# Substitutions in a minibinder against a DUF1273 family protein

The starting design is a 78-residue minibinder modelled against a DUF1273 family protein from Pseudomonadota.

Target sequence: MLVSKTRSFDTSGVAMSTEEDARSPNTVVLFSGHMIDAPDRNIPRFPPDKAPAAAAAIADALAKIGVAKGDIAICGGACGGDLLFAEAGLAQGMRLEIYIPFDEPQFLTNSVDFAGGDWHERYLAAKSQATVYVMPEEQGPLPAVENAYERNNQWMLERAARFGDEKVAFVCLWDGEGGDGPGGTKHLMDEARRKSTRIYWLDTRQLRG

Starting design: SANMVFYYKKDGSIILKLEDDKEKVEIKIDKEFVEKLRKSDKFPGMLLKAAIKALKMHGDPELDDFIKNAEEYLKTLQ

Backbone model:
């Protein structure tokens, strides 16, 4: 019998032990990168037929980093780079954390489903194997989706940094163009350079497919 | 299939939504807990552990299997 009624609880009155397992990851990999091009895009940045090549490049980057089971993978949930990275990280036994910048139905419409194909199902598959964080829409005006992505990227960067900067590697799937708009991969690249984070740039203009 | 989703709220609390094929459970994790734990590299596991303690303190036997499943998932988070 399926029951859809939601049960609600809170942590009032919960006492927490401070005795925790001290094990932590050796490596935390933060990802940022292009979504699949919208179907009507005139000048390609990440056309769908490059997705297999991008997946291979991401897997190669993870191998070069030397990730192991139990290491942490941090990304958004957008079609293209994020989900390709999520899949590669799961294939290595990494613990996947996905950060969603606003309400999930709106996120799916804006950042997954527009690309068609199997991206919706791939999002759901990744979600079922991840810890997912959803950022509230009420954090201020969202005049464009790009501002929400910038806030989400900063949130992910702060999460990664809590493990110690020496443990963090940054993988980005980016053509190096398009300026420094809010939430862009360039901002994350600049922060990673400032922190001496290991950077693995996968240039989409050089993918073969 | 199971889902674990943390909804960060404007007031600094988190709503943890746990769902499997049979149950949908929401746990409000107070701002005080979130602030205390946010500096930990074990943040998601510690939040889930607090949620499991809240469920156990409630003591609903209909949730016993759900709690066992949540405890197994907690092991994957360390």
């Amino acid at each position: 019998m399926l029951v859809s009624k939601t049960r609600s609880f809170d942590t009032s009155g919960v006492a927490m032990s401070t005795e925790e397992d001290a094990r932590s990851p050796n490596t935390v990999v933060l990802f940022s990168g292009h979504m699949i091009d919208a179907p009507d895009r005139n000048i390609p940045r990440f056309p769908p037929d490059k997705a297999p090549a991008a997946a291979a490049a991401i897997a190669d980057a993870l191998a070069k980093i030397g990730v192991a089971k139990g290491d942490i993978a941090i990304c958004g949930g957008a079609c293209g780079g994020d989900l390709l990275f999520a899949e590669a990280g799961l294939a290595q036994g990494m613990r996947l954390e996905i950060y969603i910048p606003f309400d999930e139905p709106q996120f799916l419409t804006n950042s997954v489903d527009f690309a068609g194909g199997d991206w919706h199902e791939r999002y759901l598959a990744a979600k079922s194997q991840a810890t997912v964080y959803v950022m509230p829409e009420e954090q201020g005006p969202l005049p464009a989706v790009e501002n929400a992505y910038e806030r989400n990227n900063q949130w992910m960067l702060e999460r990664a940094a809590r493990f110690g900067d020496e443990k963090v590697a940054f993988v980005c799937l980016w053509d190096g163009e398009g300026g420094d708009g809010p939430g862009g991969t360039k901002h994350l690249m600049d922060e990673a350079r400032r922190k001496s984070t290991r950077i693995y740039w996968l240039d989409t203009r050089q993918l073969r497919g | 299939s199971a889902n674990m989703v943390f909804y960060y709220k404007k007031d600094g609390s988190i709503i943890l939504k746990l769902e499997d094929d049979k149950e949908k459970v929401e746990i409000k994790i107070d701002k005080e807990f979130v602030e205390k734990l946010r500096k930990s590299d074990k943040f998601p596991g510690m939040l889930l552990k607090a949620a499991i303690k809240a469920l156990k303190m409630h003591g609903d036997p209909e949730l016993d299997d759900f709690i066992k499943n949540a405890e197994e998932y907690l092991k994957t988070l360390q």

The binder pairs two of its strands with the target: strand 1 runs along target V132 to V134, and strand 3 along target R7 to T11. Its helices cover target F9, V14 and M16, and its acidic side chains form salt bridges with target R7.

All structures and effects described here are computed predictions, not measurements. Each mutant is compared with the parent sequence, the best design up to that point.

## K24Y

The complex with the binder bearing K24Y is predicted to be looser than with the parent sequence. Binder K24, in strand 3, lies against target T6 and pairs its backbone with target R7. The mutant cannot be placed reliably, so a poor fit of the bulky ring is only a guess.

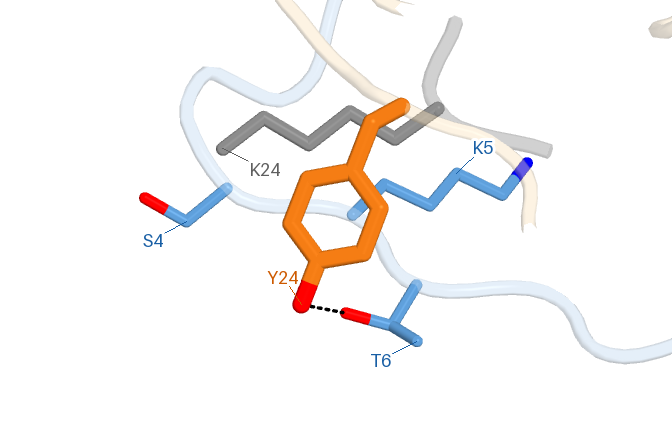
K24Y beside target S4, K5 and T6, with the old side chain gray, the new one orange and target residues blue. The close-ups each come from a single predicted structure, whose polar contacts are dashed; a bond that most other predictions lack is treated as absent in the text.

## R38K

R38K is expected to leave the design about as good a binder. In helix 1, either residue hydrogen-bonds through its backbone to target R162. Lysine removes a close approach between like charges, apparently to little benefit.

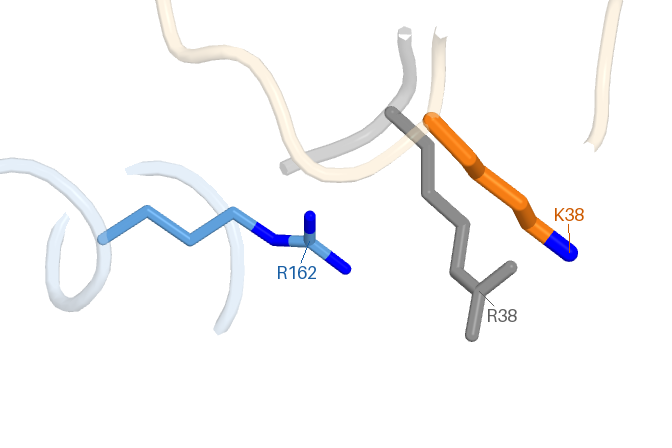
R38K beside target R162.

## P44N and K53V

With P44N and K53V, the complex is predicted to form less readily. In helix 2, binder P44 only grazes the target, while K53 rests on target V14 and M16 and hydrogen-bonds to the backbone of target A15. The mutant's placement is uncertain, and neither edit can be blamed individually.

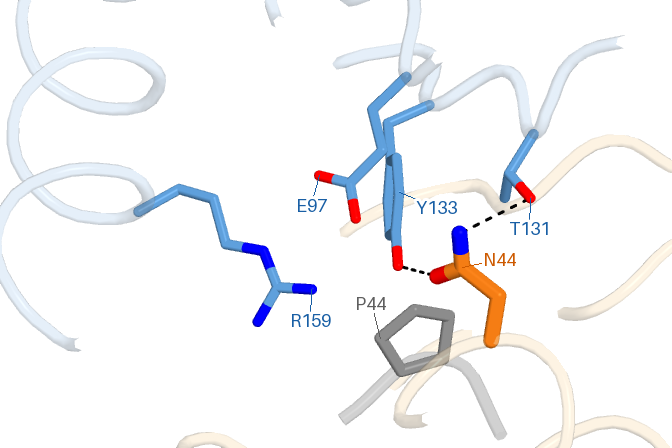
P44N with target E97, T131, Y133 and R159.

## D30S

Checked in silico, D30S looks like a wash. This loop position loses its backbone hydrogen bond to target T11, and binder I29 and A50 lose contact with target T11 and M16, respectively. These contacts seem to contribute little here.

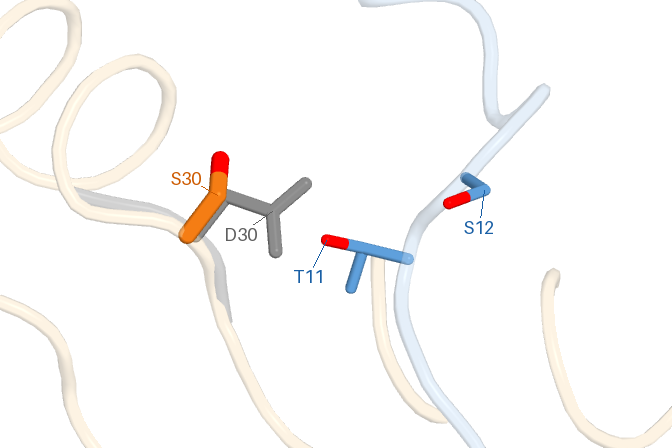
D30S beside target T11 and S12.

## K24N

According to the model, K24N likely has little effect on binding. Asparagine keeps the backbone pairing with target R7 and adds a hydrogen bond to target T6. Given the tyrosine result, this strand position may accommodate a slender or small polar side chain better than a ring.

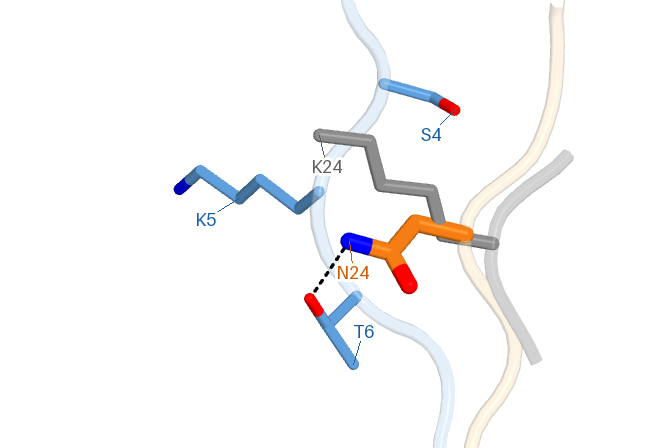
K24N with target S4, K5 and T6.

## F33L

For F33L, the computed verdict is neutral for binding. The smaller helix 1 side chain still meets target T11 and M16 but no longer V14. Binder K36, D41 and P44 gain contacts while binder M4 loses its backbone bond to target V132, changes that may offset each other. The starting design remains the parent sequence.

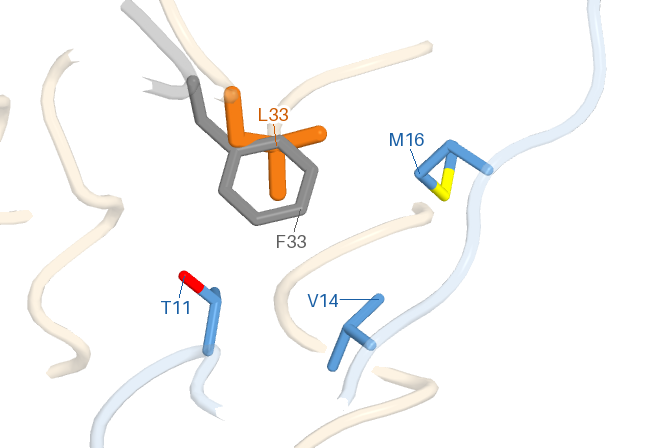
F33L with target T11, V14 and M16.

## Y8P and F33L

The binder bearing Y8P and F33L is predicted to form a far tighter complex, and both edits are carried forward. In strand 1, proline keeps tyrosine's contact with target W155 but gives up target P136 and the backbone bond to target V134. Neighbouring binder Y7 gains a hydrogen bond to target D103, and binder L33 sits as it does alone.

Because F33L by itself is neutral, the gain points to Y8P, alone or in combination. Proline restricts the backbone and may hold the strand in a favorable shape.

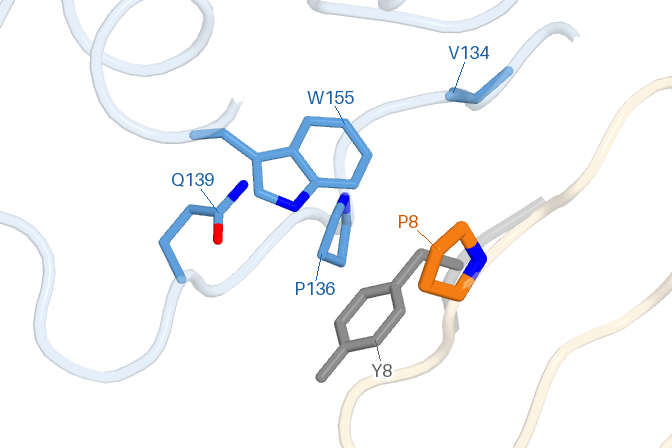
Y8P with target V134, P136, Q139 and W155.

## K42N

K42N makes the design a far stronger predicted binder and joins the parent sequence. The loop lysine touches target A22 but sits near the positive charge of target R95. Asparagine hydrogen-bonds to that arginine instead, plausibly turning a repulsion into an attraction.

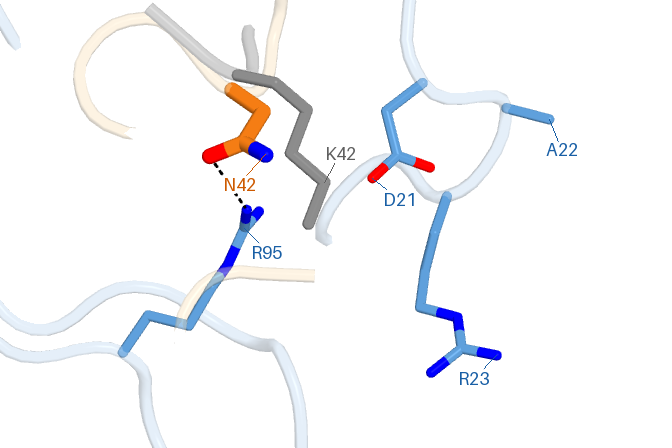
K42N with target D21, A22, R23 and R95.

## P44T

With P44T, the modelled complex forms about as readily. Threonine preserves this helix 2 contact with target T131 and adds a hydrogen bond to target Y133. The new bond may only repay the cost of taking the hydroxyl out of water.

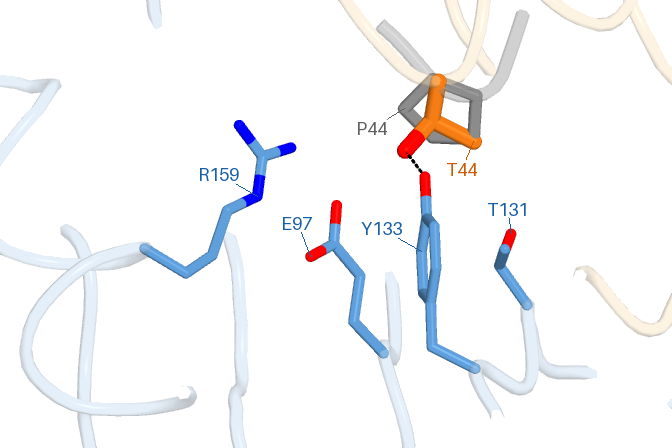
P44T with target E97, T131, Y133 and R159.

## F6A

In silico, F6A looks like an upgrade, and it is kept. Alanine retains the strand 1 backbone bonds to target V132 and V134 and still touches target Y133, though not T131. Binder N42, P44 and L77 gain contacts with target R95, E97 and A130, respectively, while a few others lapse. Removing the ring may let the surrounding surfaces settle closer.

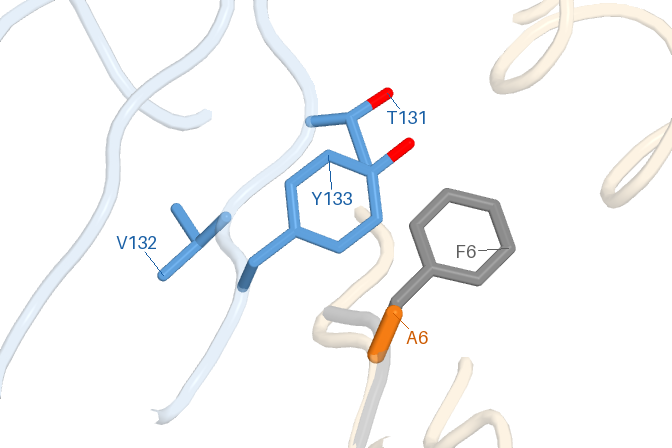
F6A beside target T131, V132 and Y133.

## I27M

The model suggests that I27M leaves binding essentially unchanged. In strand 3, isoleucine touches target D10, and methionine also reaches target F9 and T11. Its greater flexibility and weaker preference for strands may cancel the value of that reach.

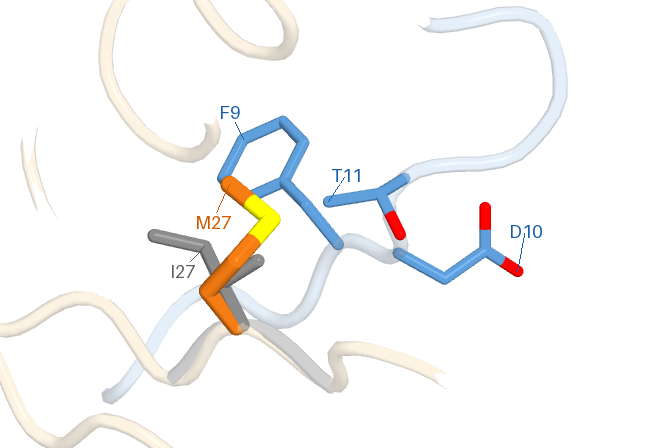
I27M with target F9, D10 and T11.

## S40N and K53E

Together, S40N and K53E are computed to be neutral for binding. Binder loop position 40 stays at the fringe of the interface. Binder E53 keeps the contact with target V14 but loses the hydrogen bond to target A15, suggesting that neither this bond nor the positive charge is essential.

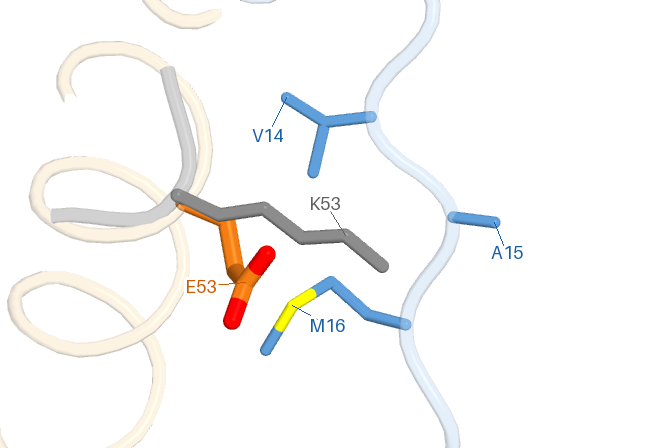
K53E with target V14, A15 and M16.

## F43D

The complex with the F43D binder is expected to be looser than with the parent sequence. Either side chain at this helix 2 position only brushes target Y133 and R159. However, binder K36 loses its hydrogen bond to target M16, and binder N42 its packing against target R95. Replacing a hydrophobic ring with a charge may disturb how the binder presents these residues.

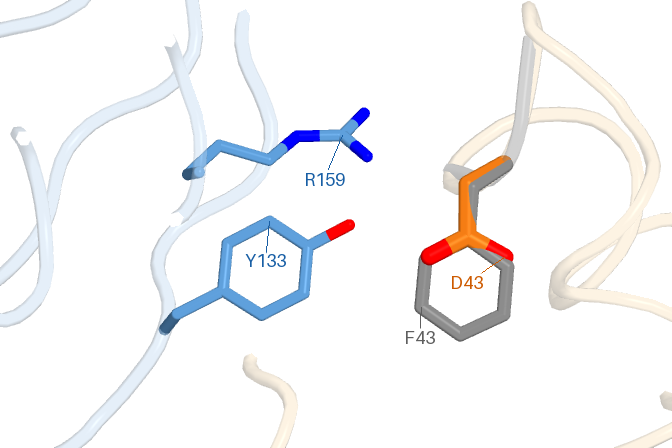
F43D near target Y133 and R159.

## L55K

L55K leaves a weaker predicted binder. Both side chains reach from helix 2 to target F9, but lysine brings a charge to an aromatic contact that probably suits leucine better. Binder K24 and A54 also lose contacts, and a salt bridge gained between binder E62 and target R7 does not make up the difference.

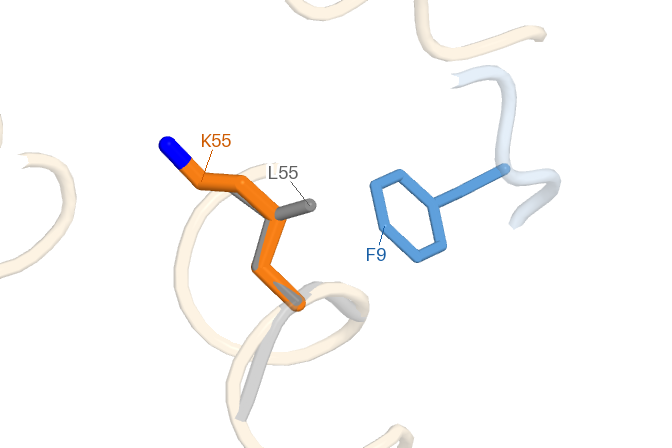
L55K beside target F9.

## L77I

After L77I, the complex is predicted to form about as readily. Both isomers lean from helix 3 onto target A130, consistent with a conservative hydrophobic swap. The salt bridge between binder K49 and target D21 disappears at no evident cost.

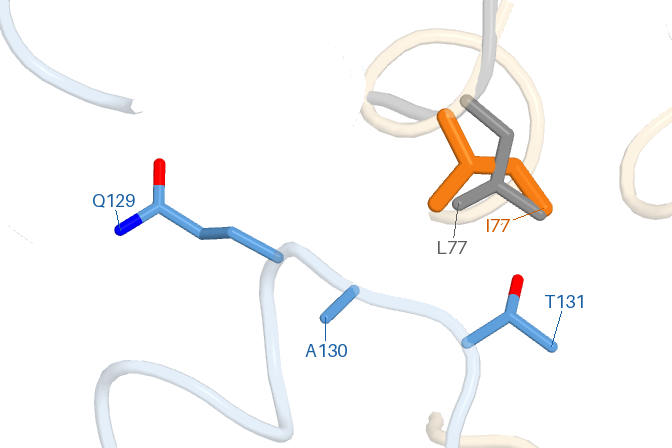
L77I with target Q129, A130 and T131.

## P8A and K49R

Evaluated computationally, P8A with K49R looks like a large downgrade. Binder A8 touches target W155 and regains target P136 and the backbone bond to target V134, much like the original tyrosine. In helix 2, binder R49 keeps the salt bridge to target D21, while binder N42 loses its packing against target R95. Loss of proline's rigidity would fit the Y8P result, but the two edits are not tested separately.

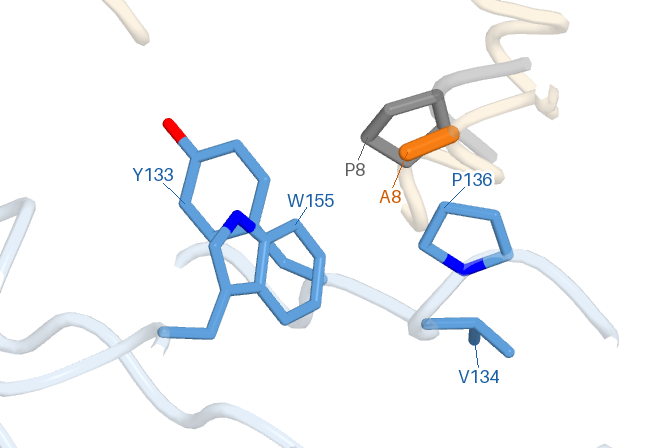
P8A with target Y133, V134, P136 and W155.

## K28L

By the model's account, K28L likely makes little difference to binding. This strand 3 position holds target F9 and T11 through backbone hydrogen bonds, which leucine also makes. That probably explains the tolerance.

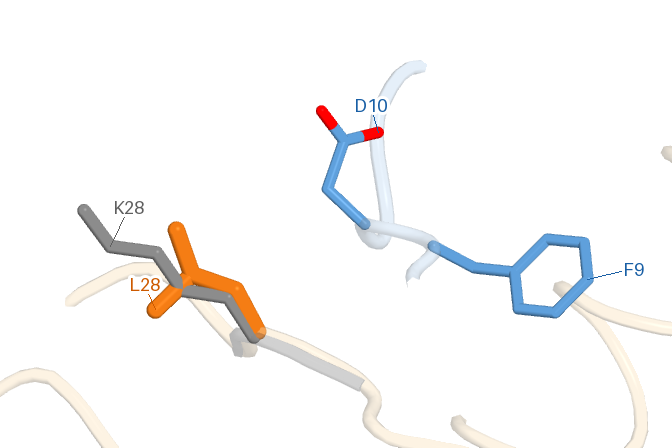
K28L beside target F9 and D10.

## A54I

For A54I, the predicted effect on binding is neutral. In helix 2, alanine touches target T11, and isoleucine extends to target F9 and V14 as well. Polar contacts elsewhere are both gained and lost, so the added bulk may rearrange the interface without improving it.

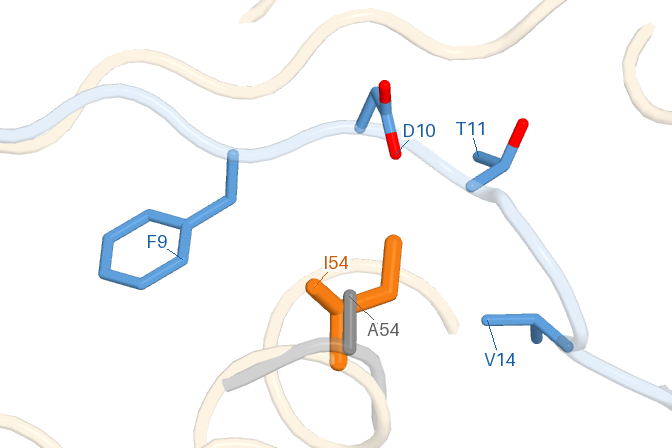
A54I with target F9, D10, T11 and V14.

## F6A, Y8P, F33L and K42N combined

The best design overall carries F6A, Y8P, F33L and K42N. It is predicted to bind far better than the starting design, and its interface is modelled with confidence.

Final sequence: SANMVAYPKKDGSIILKLEDDKEKVEIKIDKELVEKLRKSDNFPGMLLKAAIKALKMHGDPELDDFIKNAEEYLKTLQ

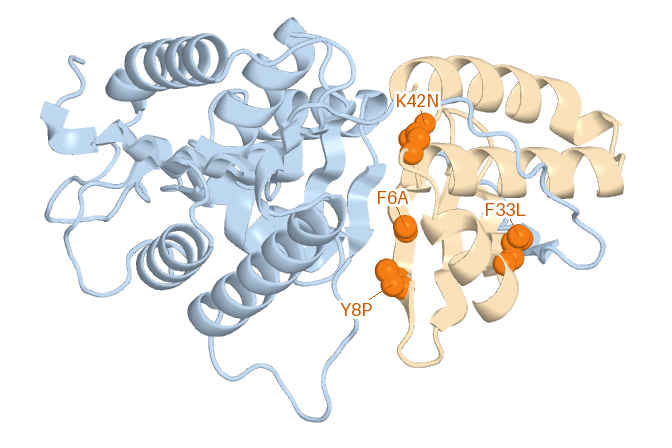
The whole final complex, with the target pale blue, the binder pale orange and side chains that differ from the start as orange spheres.

The predictions favor a binder that pairs backbones at two sites: binder positions 4 and 6 with target V132 and V134, and binder positions 24, 26 and 28 with target R7, F9 and T11. In strand 1, they favor a small side chain at position 6 and proline at position 8, against target W155. Near target R95, neutral, polar asparagine suits binder position 42. Binder position 55 is best kept hydrophobic against target F9, and either leucine or phenylalanine serves at position 33, against target M16.

Choices to avoid in the binder are lysine at 42 or 55, aspartate in place of F43 and, with less structural support, tyrosine at 24. Extra contacts at binder positions 27, 44 and 54 bring no predicted gain, so this target appears to reward backbone fit and compatible charge more than added contact.